# Reshaping a nanobody against a Bacillus MinD family protein

An aspartate at the end of three consecutive isoleucines was the most distinctive residue of this site, a negative charge beside an oily stretch of strand. It belonged to the target, a MinD family ATPase domain protein from Bacillus.

Target sequence: MGGFQLEDDIVGYFKQVERYDYIIIDLDKKFFYMEVVQLKTNITSLKISLNLDKDETIIAGNVKQYDPSRLESLIQSFKHTAQTCLEHNLRSPEELFTFWKGN

Starting nanobody: EVQLVESGGGLVKPGGSLRLSCAASGFTFSDYSMFWFRQAPGKEREFVSAINTGGGTNYADSVKGRFTISRDNAKNSLYLQMNSLRAEDTAVYYCVTLQTVDDELGEYWGQGTLVTVSS

This is the structural model for those sequences.
């Protein structure tokens, strides 16, 4: 799967709390969809879609539970990931993960 | 009106196979990604598989290698071939699509079809 949200709740250590599931990569429609999943509960806390042709970002879910600056950072990270998929013709989450491991 | 109607669920023994179908209407099927989600008793809905408009597929780790998603755009139909079924695959399976309209994410879910894997 894709990226992880890490949180430091112990001095000098990081605890993984969230998983990013990149579910749709659609280069033909320039449409991308991901979910943020809480590892402890397996509850999807955010659903994020991008349409790069329309310059459209939609966020659904437990938005108010997130600090606004953290949300903006996540959105920018997802946009960068989507652009990477376009630039390197990565047509699936598996291809994206393989690309990340080799680069 | 978007309609998604699942079929093909049933009772099967562990190791068995089932093929789920989803008939779609009320939208241009070939323009949208399609999803299978499932919900086991007492658990949250979880992602199973997705197929994009170009035929690219994605699978949850728990089903990879056993389940195959496919679509037939001429028939407006989505399929899930489920092989090597296990008790933990017991759930209601939902056909899902996402449509974005006026800055909102529209989620459309079928009624679901029950799959029971039991000895």
């Amino acid at each position: 799967m894709g990226g992880f949200q890490l949180e430091d709740d112990i001095v000098g250590y990081f605890k993984q709390v969230e998983r990013y599931d990149y579910i749709i990569i659609d280069l033909d429609k320039k449409f991308f969809y991901m979910e943020v999943v809480q590892l402890k509960t397996n509850i999807t806390s955010l659903k994020i879609s991008l349409n790069l042709d329309k310059d459209e970002t939609i966020i659904a879910g437990n938005v108010k539970q997130y600090d606004p600056s953290r949300l903006e950072s996540l959105i920018q990270s997802f946009k960068h990931t989507a652009q990477t998929c376009l630039e390197h013709n990565l047509r699936s989450p598996e291809e994206l993960f393989t690309f990340w491991k080799g680069n | 009106e978007v309609q998604l109607v699942e079929s093909g669920g049933g009772l099967v023994k562990p190791g068995g196979s089932l093929r789920l179908s989803c008939a779609a209407s009320g939208f241009t099927f070939s323009d949208y990604s399609m999803f299978w989600f499932r919900q086991a008793p007492g658990k949250e809905r979880e992602f199973v598989s997705a197929i994009n408009t170009g035929g690219g597929t994605n699978y949850a780790d728990s089903v990879k290698g056993r389940f195959t998603i496919s679509r037939d755009n001429a028939k407006n139909s989505l399929y899930l071939q489920m092989n090597s079924l296990r008790a933990e695959d017991t759930a209601v399976y939902y056909c899902v699509t996402l449509q974005t309209v006026d800055d909102e994410l529209g989620e459309y879910w079928g009624q679901g079809t029950l799959v029971t894997v039991s000895s």

Nothing was measured in a lab: every structure and outcome here is a computed prediction. A script chose the substitutions and applied them to the running best. Numbering is sequential along each chain and follows no antibody scheme.

In the starting model, the binder's CDR1 and CDR2 loops covered the target from Tyr22 to Lys29, while CDR3 reached target Tyr33, Lys47, Glu56 and Ile58.

Trial 1. L105I changed a CDR3 leucine that grazed target Tyr33, Lys47, Ser49 and Ile58. The prediction was that L105I greatly weakened binding. No reliable pose emerged. Isoleucine branches closer to the backbone than leucine, which may have been awkward in these surroundings.

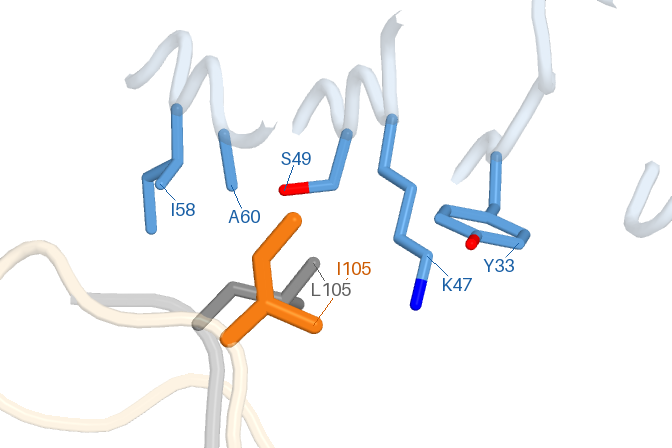
L105I, with the old side chain gray, the new one orange, and target Tyr33, Lys47, Ser49, Ile58 and Ala60 blue. Dashes in these pictures mark polar contacts in a single prediction; the text follows the consensus of the predictions, so the two can differ.

Trial 2. A50W put tryptophan in place of a CDR2 alanine resting against target Ile24. The variant's predicted affinity was far lower than that of the running best. The binder could not be placed with confidence, probably because a space suited to a methyl group could not take an indole ring.

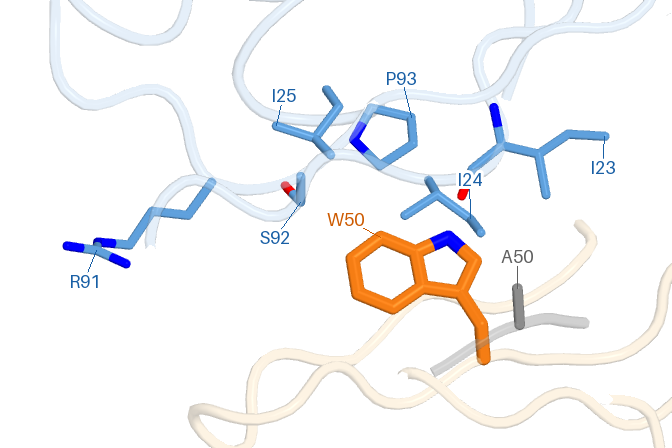
A50W beside target Ile23, Ile24, Ile25, Arg91, Ser92 and Pro93.

Trial 3. D103G removed a CDR3 aspartate lying close to target Glu56. Once it was introduced, the modelled interaction strengthened, and the variant became the running best. Gly103 only brushed target Glu56 and Ile58, so the gain likely came from ending the repulsion between two negative charges.

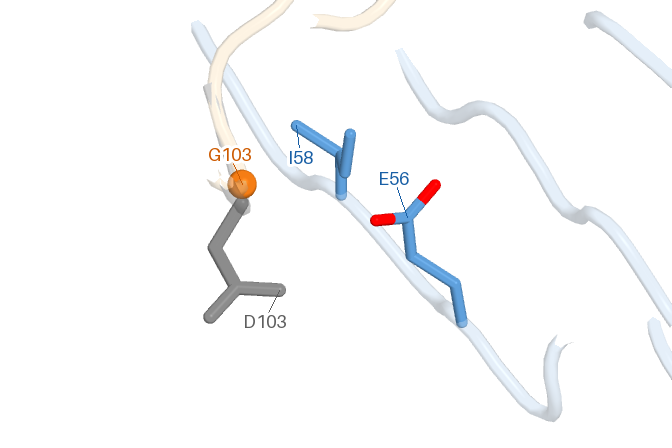
D103G with target Glu56 and Ile58.

Trial 4. N52S/G56S/E107D spanned two loops. In CDR2, Asn52 touched target Ile24 and Asp26 and hydrogen-bonded to the Ile25 backbone, while Gly56 skimmed target Arg91. In CDR3, Glu107 formed a salt bridge with target Lys47. Predicted binding deteriorated sharply, leaving no trustworthy pose. The shorter side chains at 52 and 107 may have fallen short of their partners, but no single substitution could be blamed.

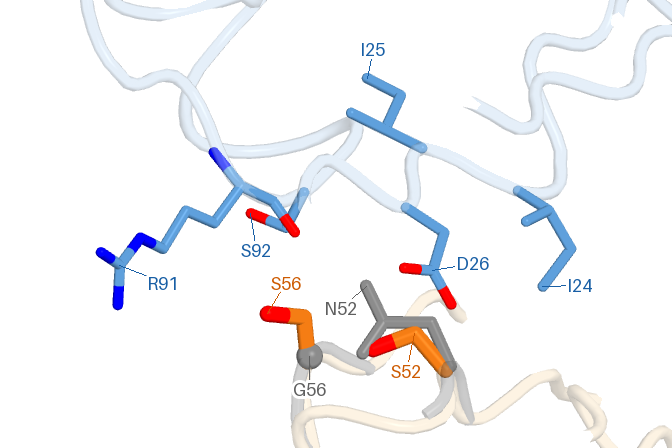
N52S and G56S laid onto the earlier design's pose, near target Ile24, Ile25, Asp26 and Arg91.

Trial 5. L98I/G106E altered two CDR3 residues: Leu98, which leaned on target Tyr33, and Gly106, which had no lasting target contact. The computed result was stronger binding, and both substitutions were carried forward. Ile98 still met Tyr33 and Glu106 found no steady partner, but binder Leu105 now pressed against target Lys47 and Ile58. The pair may have worked indirectly, by settling the loop against the target.

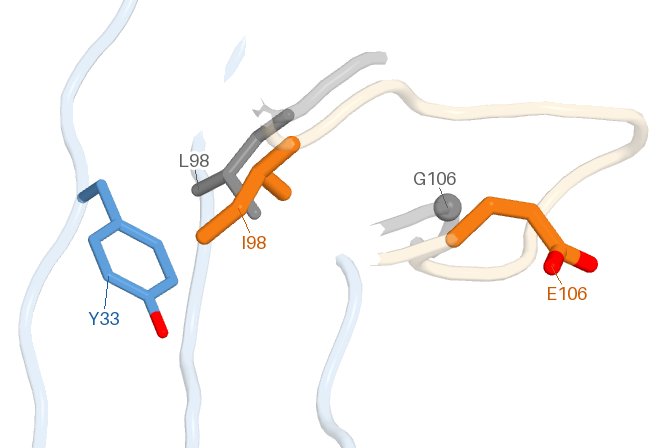
L98I/G106E with target Tyr33.

Trial 6. T100V swapped a hydroxyl for a methyl on a CDR3 threonine touching target Ile58. Predicted affinity was about the same, and the running best stood. Val100 kept that contact, suggesting that the shape the two residues share mattered more than the hydroxyl.

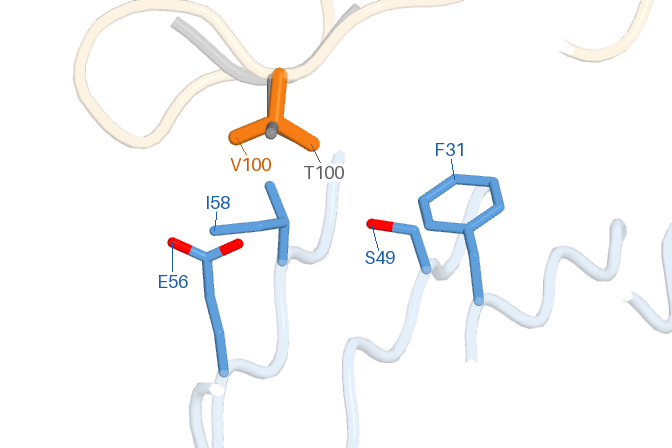
T100V among target Phe31, Ser49, Glu56 and Ile58.

Trial 7. L105I returned, with binder Leu105 now seated on target Lys47, Ile58 and Ala60. With it in place, the modelled interaction weakened greatly. Ile105 traded Ala60 for target Ser49 and binder Thr100 gained target Phe31, but binder Phe35 lost target Tyr33. The new branching seemingly disturbed the neighbouring packing.

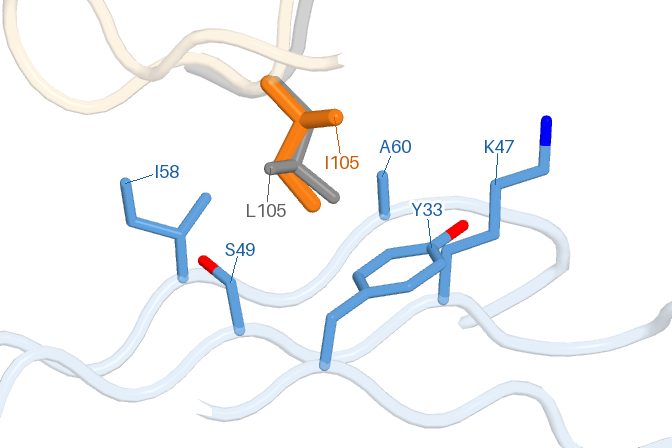
L105I among target Tyr33, Lys47, Ser49, Ile58 and Ala60.

Trial 8. N52A trimmed the CDR2 asparagine that lay against target Ile24 and Asp26 and bonded to the Ile25 backbone. Predicted binding declined versus the running best. Ala52 retained only Asp26, although binder Ala50 picked up Ile24. An alanine side chain cannot form hydrogen bonds, and in this setting that loss probably went uncompensated.

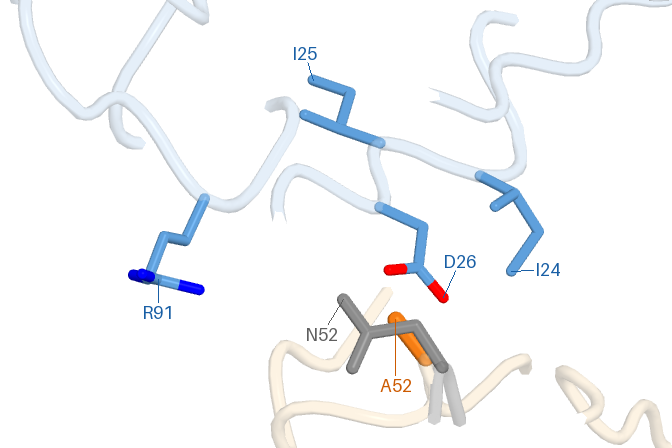
N52A with target Ile24, Ile25, Asp26 and Arg91.

Trial 9. N52A/T100V/L105I combined changes to binder Asn52, on target Ile24 through Asp26, and to Thr100 and Leu105, which shared target Ile58. The combination was predicted to weaken binding. Ala52 held only Asp26, Val100 touched target Phe31 and Ile58, and Ile105 met target Lys47, Ser49 and Ile58. Binder Glu107 also came near target Glu35, a possible source of repulsion. Still, the setback was smaller than with L105I alone, so the effects did not simply add.

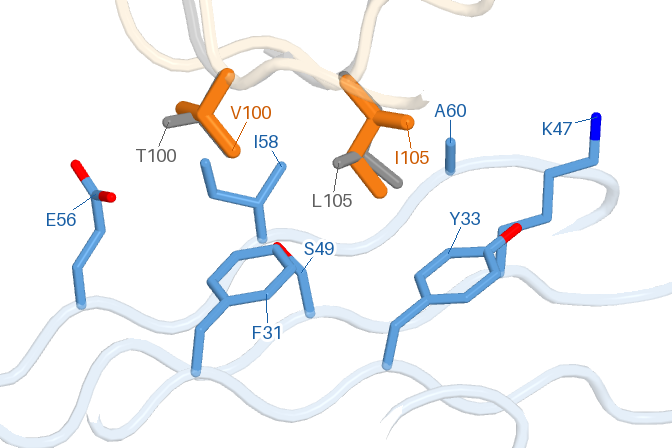
L105I and T100V with target residues including Phe31, Tyr33, Lys47, Ser49 and Ile58.

Trial 10. N52A/V101I/L105I again replaced the asparagine bonded to target Ile25 and the leucine on target Lys47, Ile58 and Ala60, this time along with CDR3 Val101, which had no stable contact. The variant's computed affinity was lower than that of the running best. Ala52 touched Asp26, Ile105 kept Lys47 and Ile58, and Ile101 stayed unengaged. Binder Ser33 gained a hydrogen bond to target Asp26, while binder Ala50 and Thr100 reached target Ile23 and Phe31, respectively. These additions apparently did not repay what was lost.

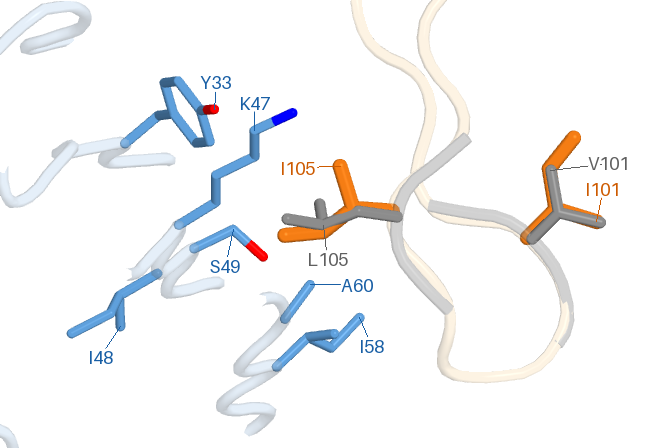
L105I and V101I with target Tyr33, Lys47, Ile48, Ser49, Ile58 and Ala60.

Trial 11. V101I alone added one carbon to that unengaged CDR3 valine. Once it was introduced, the predicted interaction persisted essentially unaltered, and the substitution was not kept. Ile101 found no steady partner either, which suggests that it had been a bystander in the previous trial.

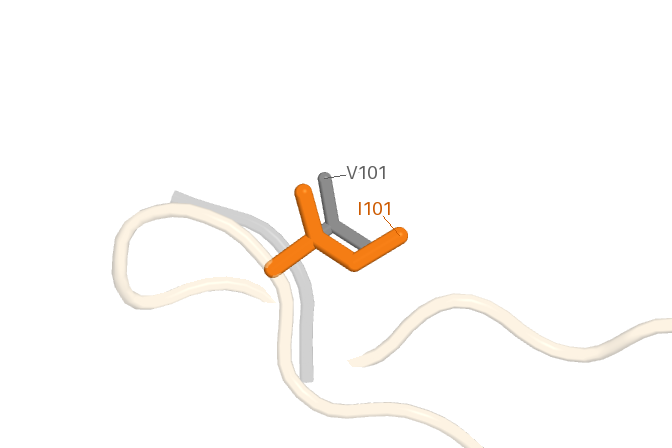
V101I, with no target residue near enough to draw.

Trial 12. N52D/G56S/I98L changed binder Asn52, beside target Asp26; Gly56, now without a steady contact; and Ile98, on target Tyr33. Modelled binding deteriorated badly. Asp52 set a negative charge against Asp26 and lacked the backbone hydrogen bond, Ser56 grazed target Arg91, and Leu98 stayed on Tyr33. Binder Leu105 shifted from target Lys47 and Ile58 to Tyr33, and framework Arg45 lost a salt bridge to target Glu35. Charge repulsion and a rearranged CDR3 were both plausible causes.

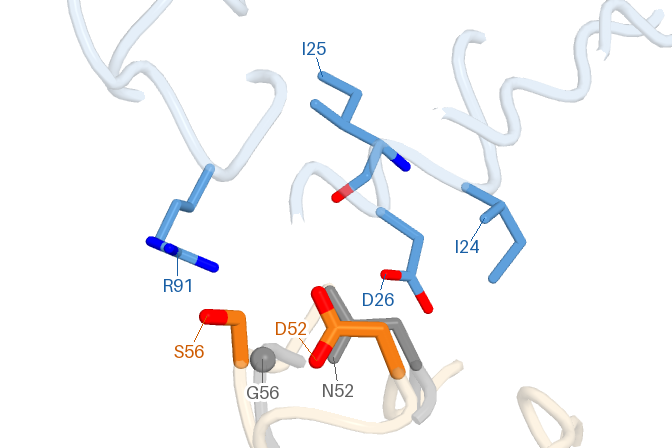
N52D and G56S beside target Ile24, Ile25, Asp26 and Arg91.

Trial 13. S33L/E107D enlarged a CDR1 serine lying against target Ile24 and shortened the CDR3 glutamate paired with target Lys47. The prediction was much weaker binding, with no dependable pose. Leucine may have crowded the target strand, or aspartate may have been too short for the salt bridge.

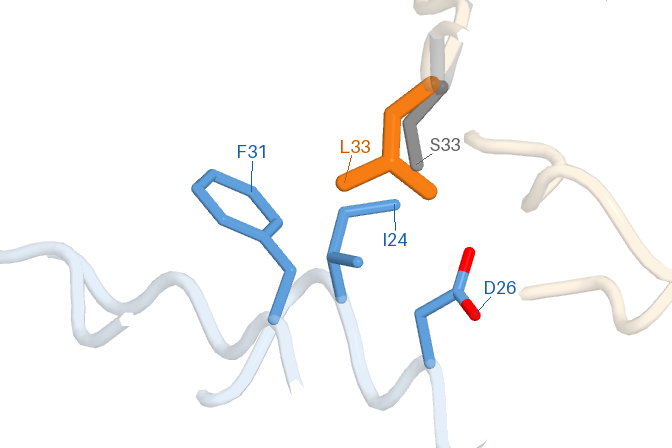
S33L laid onto the earlier design's pose, with target Ile24, Asp26 and Phe31.

Trial 14. F35G/N52A/L105I removed a CDR1 phenylalanine spanning target Ile23, Ile24 and Tyr33. It also replaced Asn52, bonded to target Ile25, and Leu105, on target Lys47, Ile58 and Ala60. Predicted affinity was higher, and all three substitutions entered the running best. Gly35 made no steady contact and Ala52 touched only target Asp26, but Ile105 now reached target Tyr33, Lys47, Ile48, Ser49 and Ile58. Binder Ser33 hydrogen-bonded to Asp26, and binder Ala50 and Ile98 took up Ile23 and Ile24, respectively. Other residues thus covered each of the ring's former partners. Since N52A/L105I had fared poorly in trials 9 and 10, removing the ring may have made room for a different fit, although F35G was never tried alone.

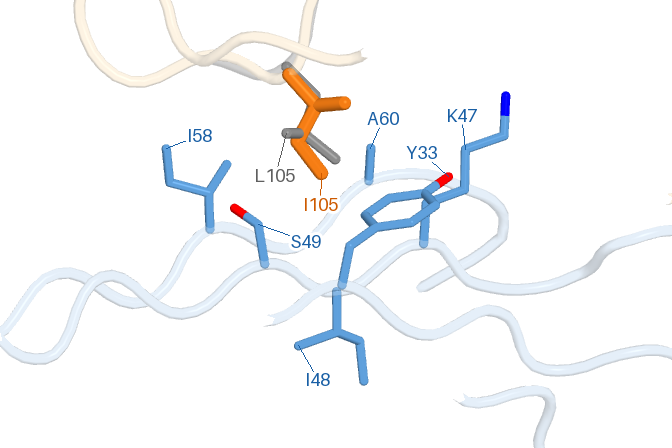
L105I against target Tyr33, Lys47, Ile48, Ser49, Ile58 and Ala60.

Trial 15. S33R/T57L replaced binder Ser33, which touched target Ile24 and bonded to Asp26, and CDR2 Thr57, which skirted target Arg91, Ser92 and Pro93. With both introduced, the computed interaction weakened severely, and no pose was convincing. Arginine might seem a natural partner for Asp26, but like leucine it may have been too large for this position. An effect of T57L could not be excluded.

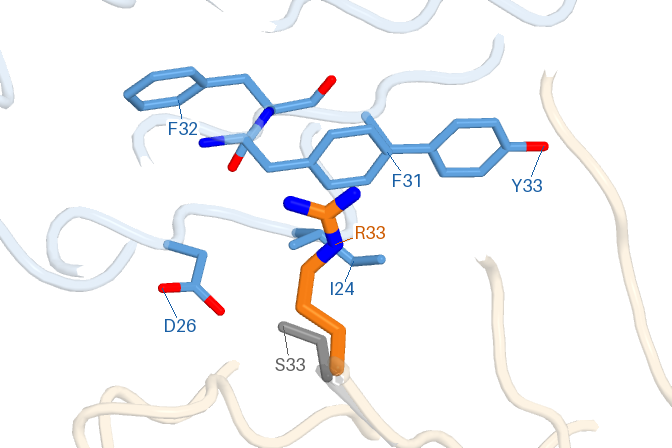
S33R laid onto the earlier design's pose, with target Ile24, Asp26, Phe31, Phe32 and Tyr33.

Trial 16. T53K changed a CDR2 threonine that hydrogen-bonded to target Asp26 through both backbone and side chain and rested on target Lys29. Predicted binding fell far below that of the running best, and the complex could not be modelled reliably. Lysine probably gave up the short hydroxyl bond while bringing a positive charge near Lys29.

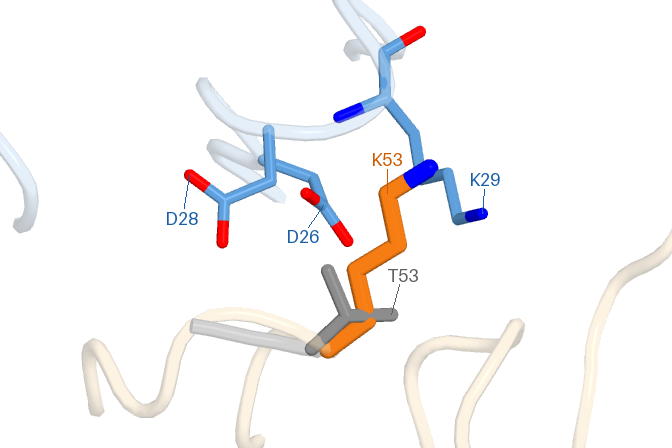
T53K laid onto the earlier design's pose, with target Asp26, Asp28 and Lys29.

The overall best was the design from trial 14, carrying F35G/N52A/L98I/D103G/L105I/G106E. It was predicted to bind far better than the start, with a confidently modelled interface.

Final nanobody: EVQLVESGGGLVKPGGSLRLSCAASGFTFSDYSMGWFRQAPGKEREFVSAIATGGGTNYADSVKGRFTISRDNAKNSLYLQMNSLRAEDTAVYYCVTIQTVDGEIEEYWGQGTLVTVSS

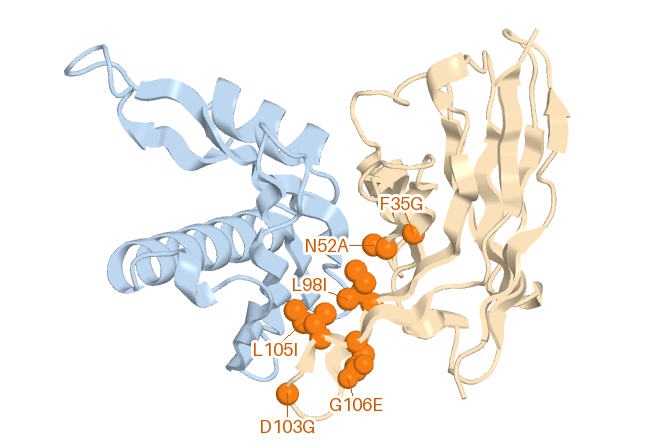
The final complex, with the target pale blue, the binder pale orange and side chains that differ from the start as orange spheres.

Around target Asp26, the predictions favored small hydrogen-bonding side chains, namely binder Ser33 and Thr53. Nearby, binder Phe47 and a compact Ala50 covered target Ile23, and binder Asn58 bonded to the backbone of target Tyr22 and Ile23. Over target Ile24, Phe31, Tyr33 and Ile58, the favored CDR3 side chains were branched: Ile98, Thr100 and Ile105. Valine was tolerated at 100, as was isoleucine at 101. Salt bridges joined binder Asp31, Arg45 and Glu107 to target Lys29, Glu35 and Lys47, respectively.

The predictions argued against tryptophan at binder position 50, lysine at 53 and a negative charge facing target Glu56. Large residues at 33 and aspartate at 52 or 107 also looked risky, though they were tried only in combinations. Ala52 and Ile105 were favored only together with Gly35, so those three are best treated as a set.